The target is an archaeal FAS1 domain-containing protein, and the sequence used here may be a single domain of it. The site lies near its N-terminus, across short helices and their adjoining loops, where hydrophobic side chains sit among lysines and polar groups.

Target sequence: MENIKMLNIIEVTSKEGGFSTLLKAAKVAGLVDTLSNDGPFTLFAPTDDAFSKIPSETLKELLNEPEKLKKILEFHVVKGKIMTSAAKDMTEPMEVETLNGKKLKLDPFKHLINDEAQFVKPDVEADNGVIHIIDTVLMPS

Starting binder, an 87-residue minibinder: SKFIILEVEVFEPERDPNGELYIAAVFFKEIDENGFVIRGRFYVFVENGEYDFVPGSNPEAFEKLYKNEEVRKEVIEKIKEEIKKLQ

The two are predicted to dock like this:
Amino acid sequence: MENIKMLNIIEVTSKEGGFSTLLKAAKVAGLVDTLSNDGPFTLFAPTDDAFSKIPSETLKELLNEPEKLKKILEFHVVKGKIMTSAAKDMTEPMEVETLNGKKLKLDPFKHLINDEAQFVKPDVEADNGVIHIIDTVLMPS
Amino acid sequence: SKFIILEVEVFEPERDPNGELYIAAVFFKEIDENGFVIRGRFYVFVENGEYDFVPGSNPEAFEKLYKNEEVRKEVIEKIKEEIKKLQ
Repeated sequence: MENIKMLNIIEVTSKEGGFSTLLKAAKVAGLVDTLSNDGPFTLFAPTDDAFSKIPSETLKELLNEPEKLKKILEFHVVKGKIMTSAAKDMTEPMEVETLNGKKLKLDPFKHLINDEAQFVKPDVEADNGVIHIIDTVLMPS
Repeated sequence: SKFIILEVEVFEPERDPNGELYIAAVFFKEIDENGFVIRGRFYVFVENGEYDFVPGSNPEAFEKLYKNEEVRKEVIEKIKEEIKKLQ
């Protein structure tokens, strides 16, 4: 029986394309090891278009602040594999704890993540979790 | 220790081909002086002619590999070969 090679979160994200800013930010923040080896994780992955909504000088400053950048990126990562099918059991929006310790609001009734982002492509499976491609960078409050 | 590069896989983005970031996964083994074999994987971010080596699995073995200039040169050359196949 032939084994099919599953790509981890970093490799799936790389192959999907359009995540150059996210991947460079993960490198600067020192999260590539974590996202490729640990888990299972749910990653809310902003596209390059999502990052383009951030003023370029602000983004440049963030890329020079690795610890702050790490906290922002960890806000996009939840332990466990949360598929969109989980919404069928929900009766109200829920909060989930992210790797940075702050909570993300998942609202399937308004179709929003953290009251600000929508799915571009959900439920992209990886060896160590699931990736939900989103249209807006999530900012911890 | 002796390092052998087993495989280099360069991920070709399926979206946004105007991006200039390539990420390579590099699979290697380390054969220590007692003949024990340790396997690992690391990543190389390739952008604007720069090759940035980033630990993946087995970061301790990666750190030993990274100190070896000849192995780094071999990895870079293998990545260049793989990128040429995509062009």

The binder meets the site mainly with a four-stranded sheet. Its F11, Y43 and F45 lie against the target's helices, while its R41, E47 and D52 form salt bridges with target E11, K24 and K27, respectively. All structures and effects on binding described here are computed, not measured. Each step makes one or more replacements in the working design, the best binder so far.

Once the E12D variant is considered, binding is expected to decrease relative to the starting design. Binder E12, on the first strand, only grazes target K15, and the shorter aspartate makes no lasting contact. Nearby hydrogen bonds appear, while binder D52 stops resting against target K27. These mixed changes do not clearly explain the decline, and E12 stays.

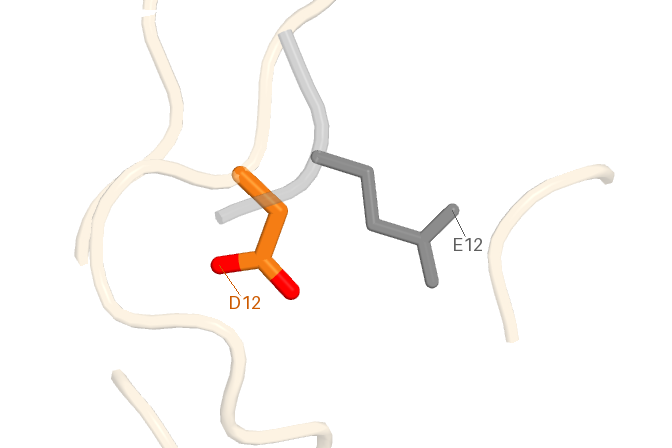
E12D, with the old binder laid onto the new pose, the old side chain gray and the new one orange; target residues, blue in these close-ups, are too distant to be drawn. In every panel, a dashed line is a polar contact in that particular model; some don't hold up in repeat predictions, and the text doesn't count them.

Predicted binding after P13V is much stronger. The first-strand proline merely brushes target S14, K15 and G17, whereas valine settles against target S14, S20 and L23 and makes a backbone hydrogen bond with G18. Binder E14 also gains a hydrogen bond to target S20. Valine suits a strand and restores the backbone NH that proline lacks, and its branched side chain probably fills this patch better. P13V enters the working design.

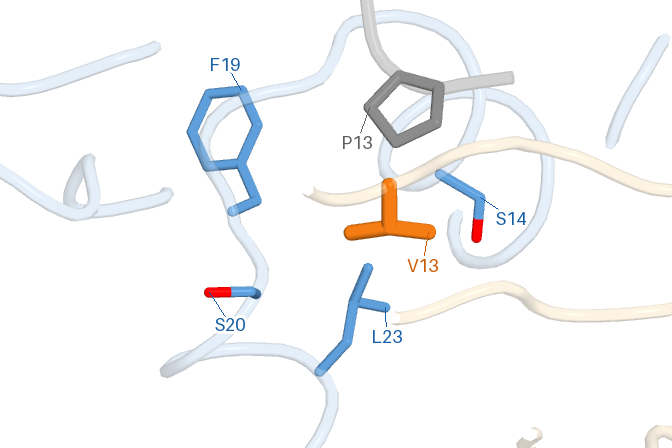
P13V, with the old binder laid onto the new pose, beside target S14, F19, S20 and L23.

What E14L, V37E and I79V together do to predicted binding is strengthen it. Leucine at binder position 14 still lies against target S20, though it gives up the glutamate's hydrogen bond. Positions 37, on the third strand, and 79, on the second helix, are out of contact before and after. Removing a charge from the interface edge may help, but no replacement can be credited separately. All three are carried forward.

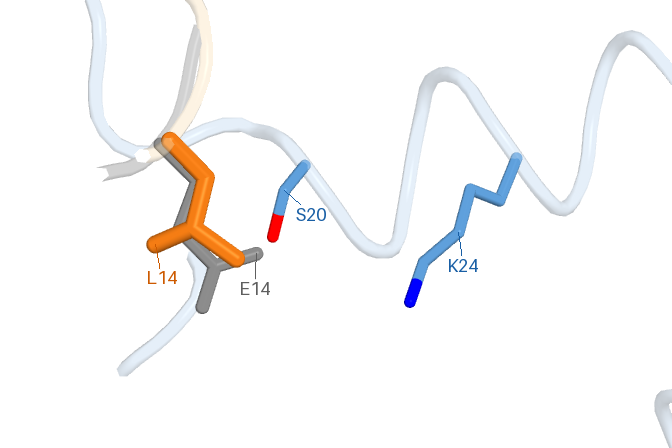
E14L with target S20 and K24.

With E7Q, Y43W and F45Y, the binder is predicted to grip the target far worse. Glutamine loses the salt bridge from binder position 7 to target K5. On the third strand, tryptophan keeps Y43's packing but not its hydrogen bonds to target N8 and E11. Tyrosine at 45 bonds to the backbone of target L23 but leaves V32, and binder R41 loses its salt bridge to target E11. The disrupted polar network is a plausible cause, and the set is dropped.

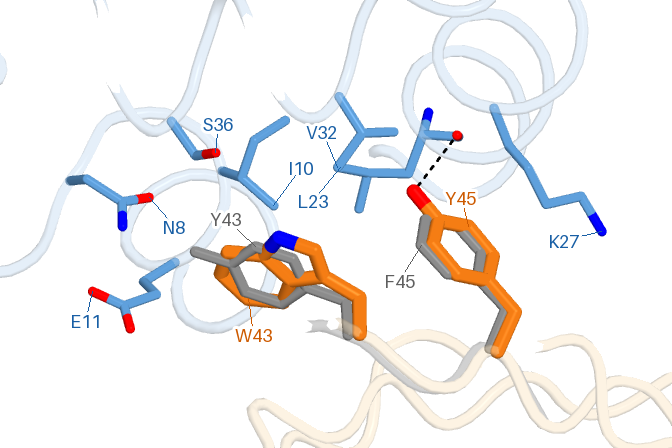
Y43W and F45Y among target N8, I10, E11, L23, K27, V32 and S36.

Relative to the working design, the variant with L6E, R39E and A61S is predicted to bind about the same. None of these positions, on the first strand, third strand and first helix, engages the target. Binder F11 loses touch with target L7, and binder F45 with target V32, at no evident cost. The working design is unchanged.

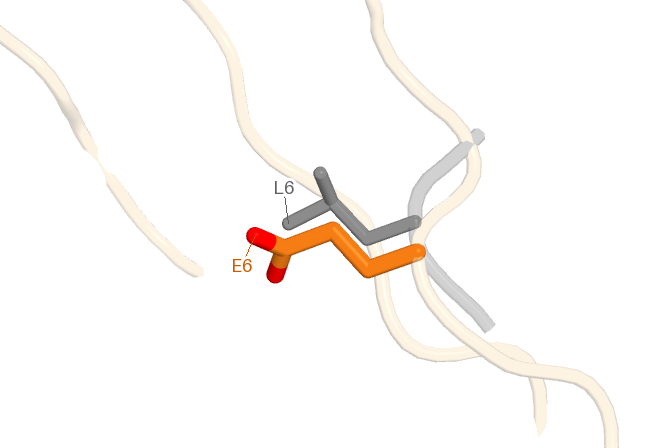
L6E, with no target residue near enough to draw.

Modelling F11H, I23L and R41F suggests far poorer binding. In the working design, binder F11 lies across target L7, E11, S14 and K15, binder I23 meets target L23, and binder R41 pairs with target E11. The variant cannot be placed reliably, so its new contacts are unknown. Phenylalanine cannot supply R41's charge, but any of the three replacements could be responsible, and none is kept.

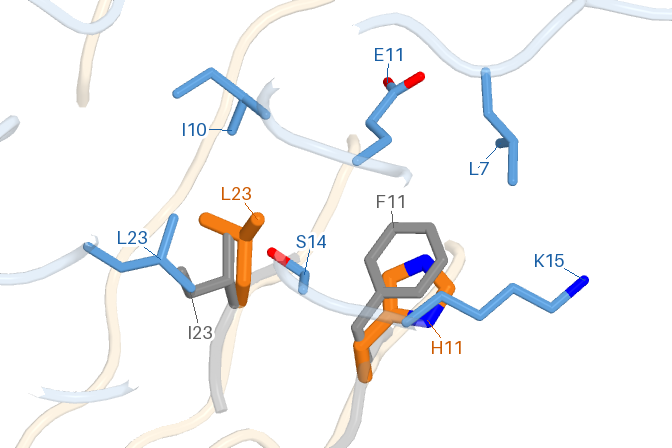
F11H and I23L with target L7, I10, E11, S14, K15 and L23.

Once V13P is made, binding is expected to fall sharply. The returning proline loses valine's contacts with target S14, S20 and L23. A new salt bridge between binder D16 and target K24, and a contact between binder L14 and target G17, do not compensate. This reversal supports the inference that valine's fit matters, and V13 stays.

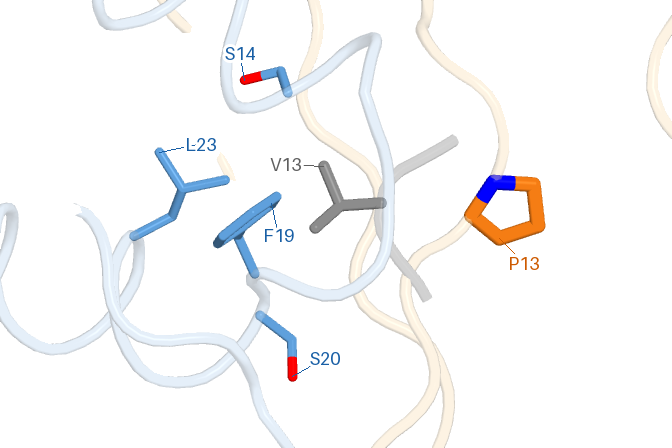
V13P with target S14, F19, S20 and L23.

Computed binding after P59K is about the same. This position in the binder's first helix is clear of the target as either proline or lysine, so the added charge has no partner there. The working design keeps P59.

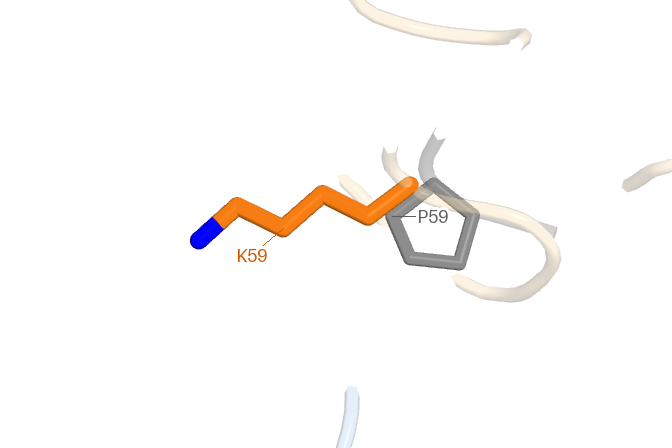
P59K, with no target residue within drawing range.

What E9R, L14I and E47D do to modelled binding is leave it roughly as is. Arginine at binder position 9 skims target L7 much as glutamate does, isoleucine still meets target S20, and aspartate preserves the salt bridge to target K24. The last two conserve their chemistry, which probably explains the tolerance. Binder E7 loses its pairing with target K5 without apparent harm. The set is not adopted.

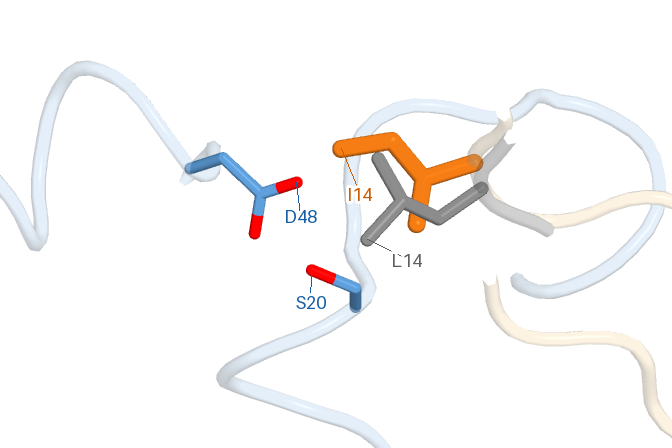
L14I with target S20 and D48.

With F11A, V13N and G56Y, the binder's predicted grip is far worse. Alanine removes the ring that covers target L7, E11, S14 and K15, and asparagine puts a polar group where valine meets target L23. Tyrosine adds bulk to a loop whose glycine backbone bonds to target N37. No trustworthy arrangement of the complex emerges, so these remain possible causes only. All three are discarded.

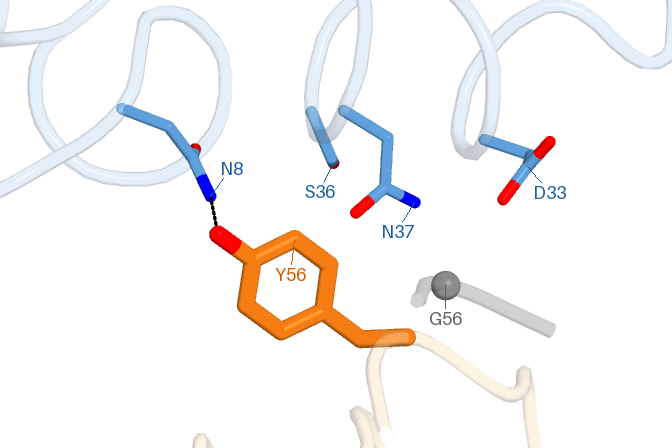
G56Y with target N8, D33, S36 and N37.

Relative to the working design, the combination of R41W, Y43N and D52N is predicted to bind far worse. The binder sits differently, with W41 against target K5 and no longer paired with target E11. Binder N43 keeps a hydrogen bond to E11 but loses tyrosine's bond to target N8 and its packing against I10, E11, V32 and S36. On the fourth strand, neutral N52 lets go of target K27. Losing charge pairs and aromatic surface together probably unseats the sheet, and the set is dropped.

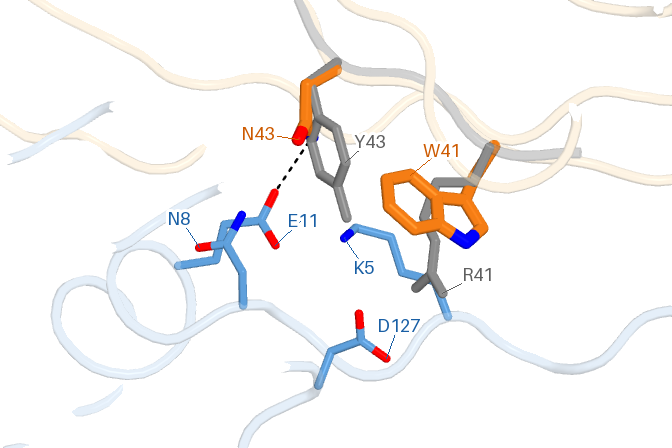
Y43N and R41W, with the old binder laid onto the new pose, near target K5, N8, E11 and D127.

Modelling F11H, E12P and I23V suggests poorer binding. Histidine retains target S14 and K15 but loses L7 and E11. Proline gives up position 12's faint contact with target S14, and valine at binder position 23 meets S14 in place of target L23. The smaller, more polar ring may cover its patch less well, though a proline in the strand could also contribute. None is kept.

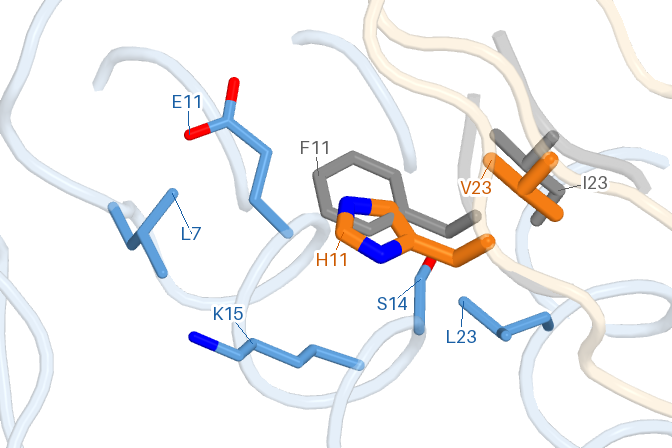
F11H and I23V with target L7, E11, S14, K15 and L23.

Once the E9I variant is considered, binding is expected to stay about level. The glutamate only just reaches target K5 and L7, and isoleucine holds neither. Binder E7 again loses its salt bridge to target K5, which suggests that this edge contributes little. E9 remains.

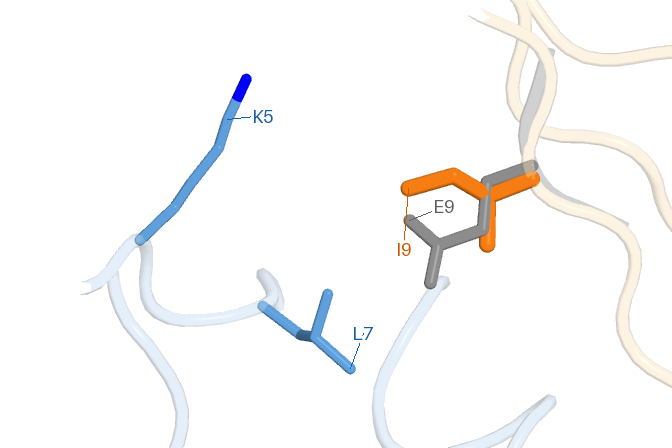
E9I with target K5 and L7.

Predicted binding after F11L is much weaker. Leucine still touches target E11, S14 and K15 but misses L7, and binder V13 pulls away from target S14 and S20. A new salt bridge from binder E9 to target K15 does not rescue it. Since the L7 contact disappeared harmlessly in an earlier step, the likelier explanation is that phenylalanine's broad, flat ring helps seat the strand, V13 included. F11 is retained.

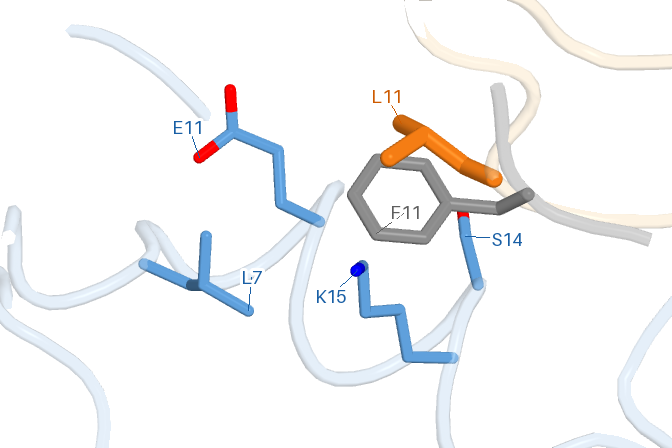
F11L with target L7, E11, S14 and K15.

What K67L does to predicted binding is leave it essentially unchanged. Neither side chain at this position in the binder's first helix reaches the target, so trading charge for hydrophobicity adds nothing to the interface. K67 stays.

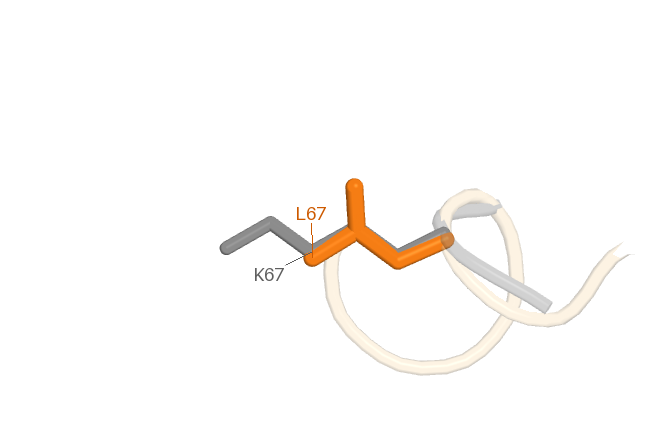
K67L, with no target residue close enough to show.

With L6E alone, the binder is expected to grip the target about the same. Although position 6 is on the first strand, neither leucine nor glutamate contacts the target, in keeping with the earlier step that included this replacement. The working design keeps L6.

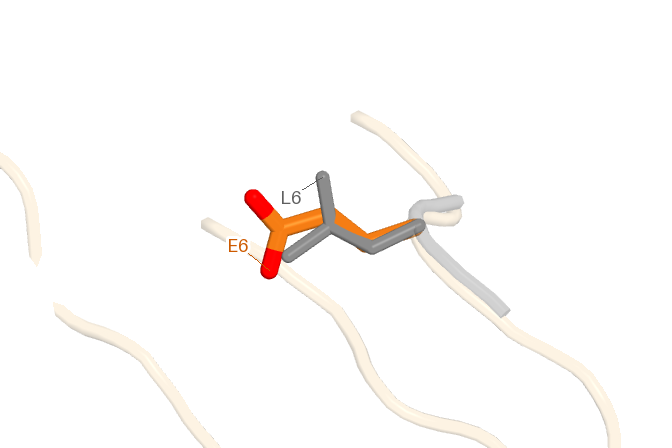
L6E, with no target residue in range to be drawn.

Relative to the working design, the variant carrying L14I, A25V and F45L is predicted to bind far worse. Beforehand, binder L14 meets target S20, binder A25 on the second strand grazes target E11, and binder F45 spans target L23, K27 and V32. The variant's placement is too uncertain to give contacts. L14I was tolerated in another combination, so suspicion falls on the lost ring at 45 or crowding at 25. The set is rejected.

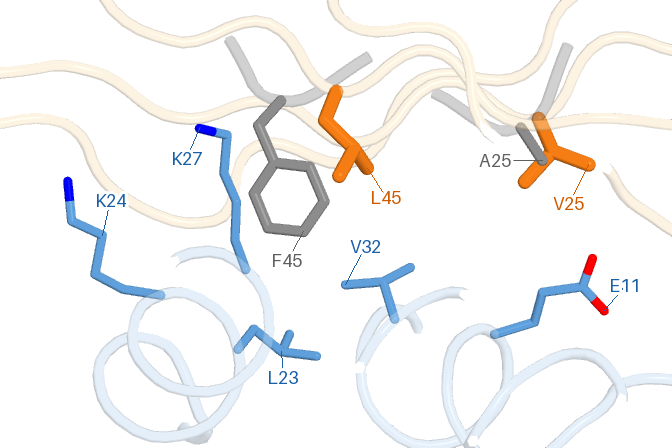
F45L and A25V with target E11, L23, K24, K27 and V32.

Modelling E9Q, L14W and L21I suggests much poorer binding. Glutamine at binder position 9 only brushes target L7, and tryptophan keeps target S20 while extending to target D48. On the second strand, isoleucine loses L21's contact with target K24 and scarcely reaches S20. Position 9 has tolerated other replacements, so bulk at 14 or altered branching at 21 is the more likely cause. None is carried forward.

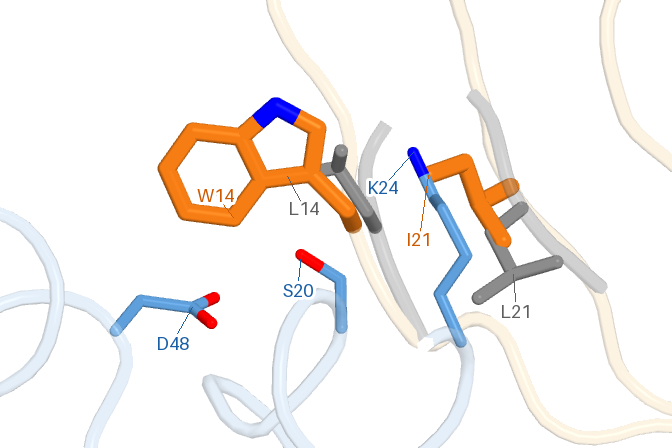
L14W and L21I with target S20, K24 and D48.

The best design overall carries P13V, E14L, V37E and I79V. It is predicted to bind far better than the starting design, and its interface is modelled with confidence.

Final sequence: SKFIILEVEVFEVLRDPNGELYIAAVFFKEIDENGFEIRGRFYVFVENGEYDFVPGSNPEAFEKLYKNEEVRKEVIEKVKEEIKKLQ

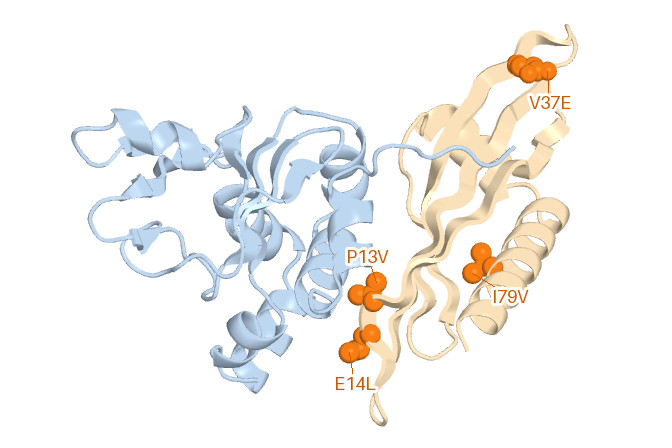
The final complex, with the target pale blue, the binder pale orange and side chains that differ from the start as orange spheres.

For this target, the predictions most clearly favor two features of the binder's first strand: valine at 13, against target S14, S20 and L23, and phenylalanine at 11, across target L7, E11, S14 and K15. Proline at 13 and leucine at 11 are each costly on their own, and glutamate does better than aspartate at 12. Binder positions 6, 9, 59 and 67 appear permissive, and the salt bridge to target K5 looks dispensable.

The remaining preferences come from combined replacements and are less certain. The predictions favor a tyrosine at binder position 43 that both packs and bonds to target N8 and E11, and a phenylalanine at 45 over target L23, K27 and V32. Medium aliphatic side chains suit 14, 21 and 23, with leucine at 21 and isoleucine at 23 the safest choices. Around these, they favor arginine at 41 for target E11, acids at 47 and 52 for target K24 and K27, and glycine at 56 beside target N37. Shrinking the aromatic side chains, removing the charges at 41 and 52, and adding bulk at 14, 25, 43 or 56 all accompany weaker predicted binding and are best avoided.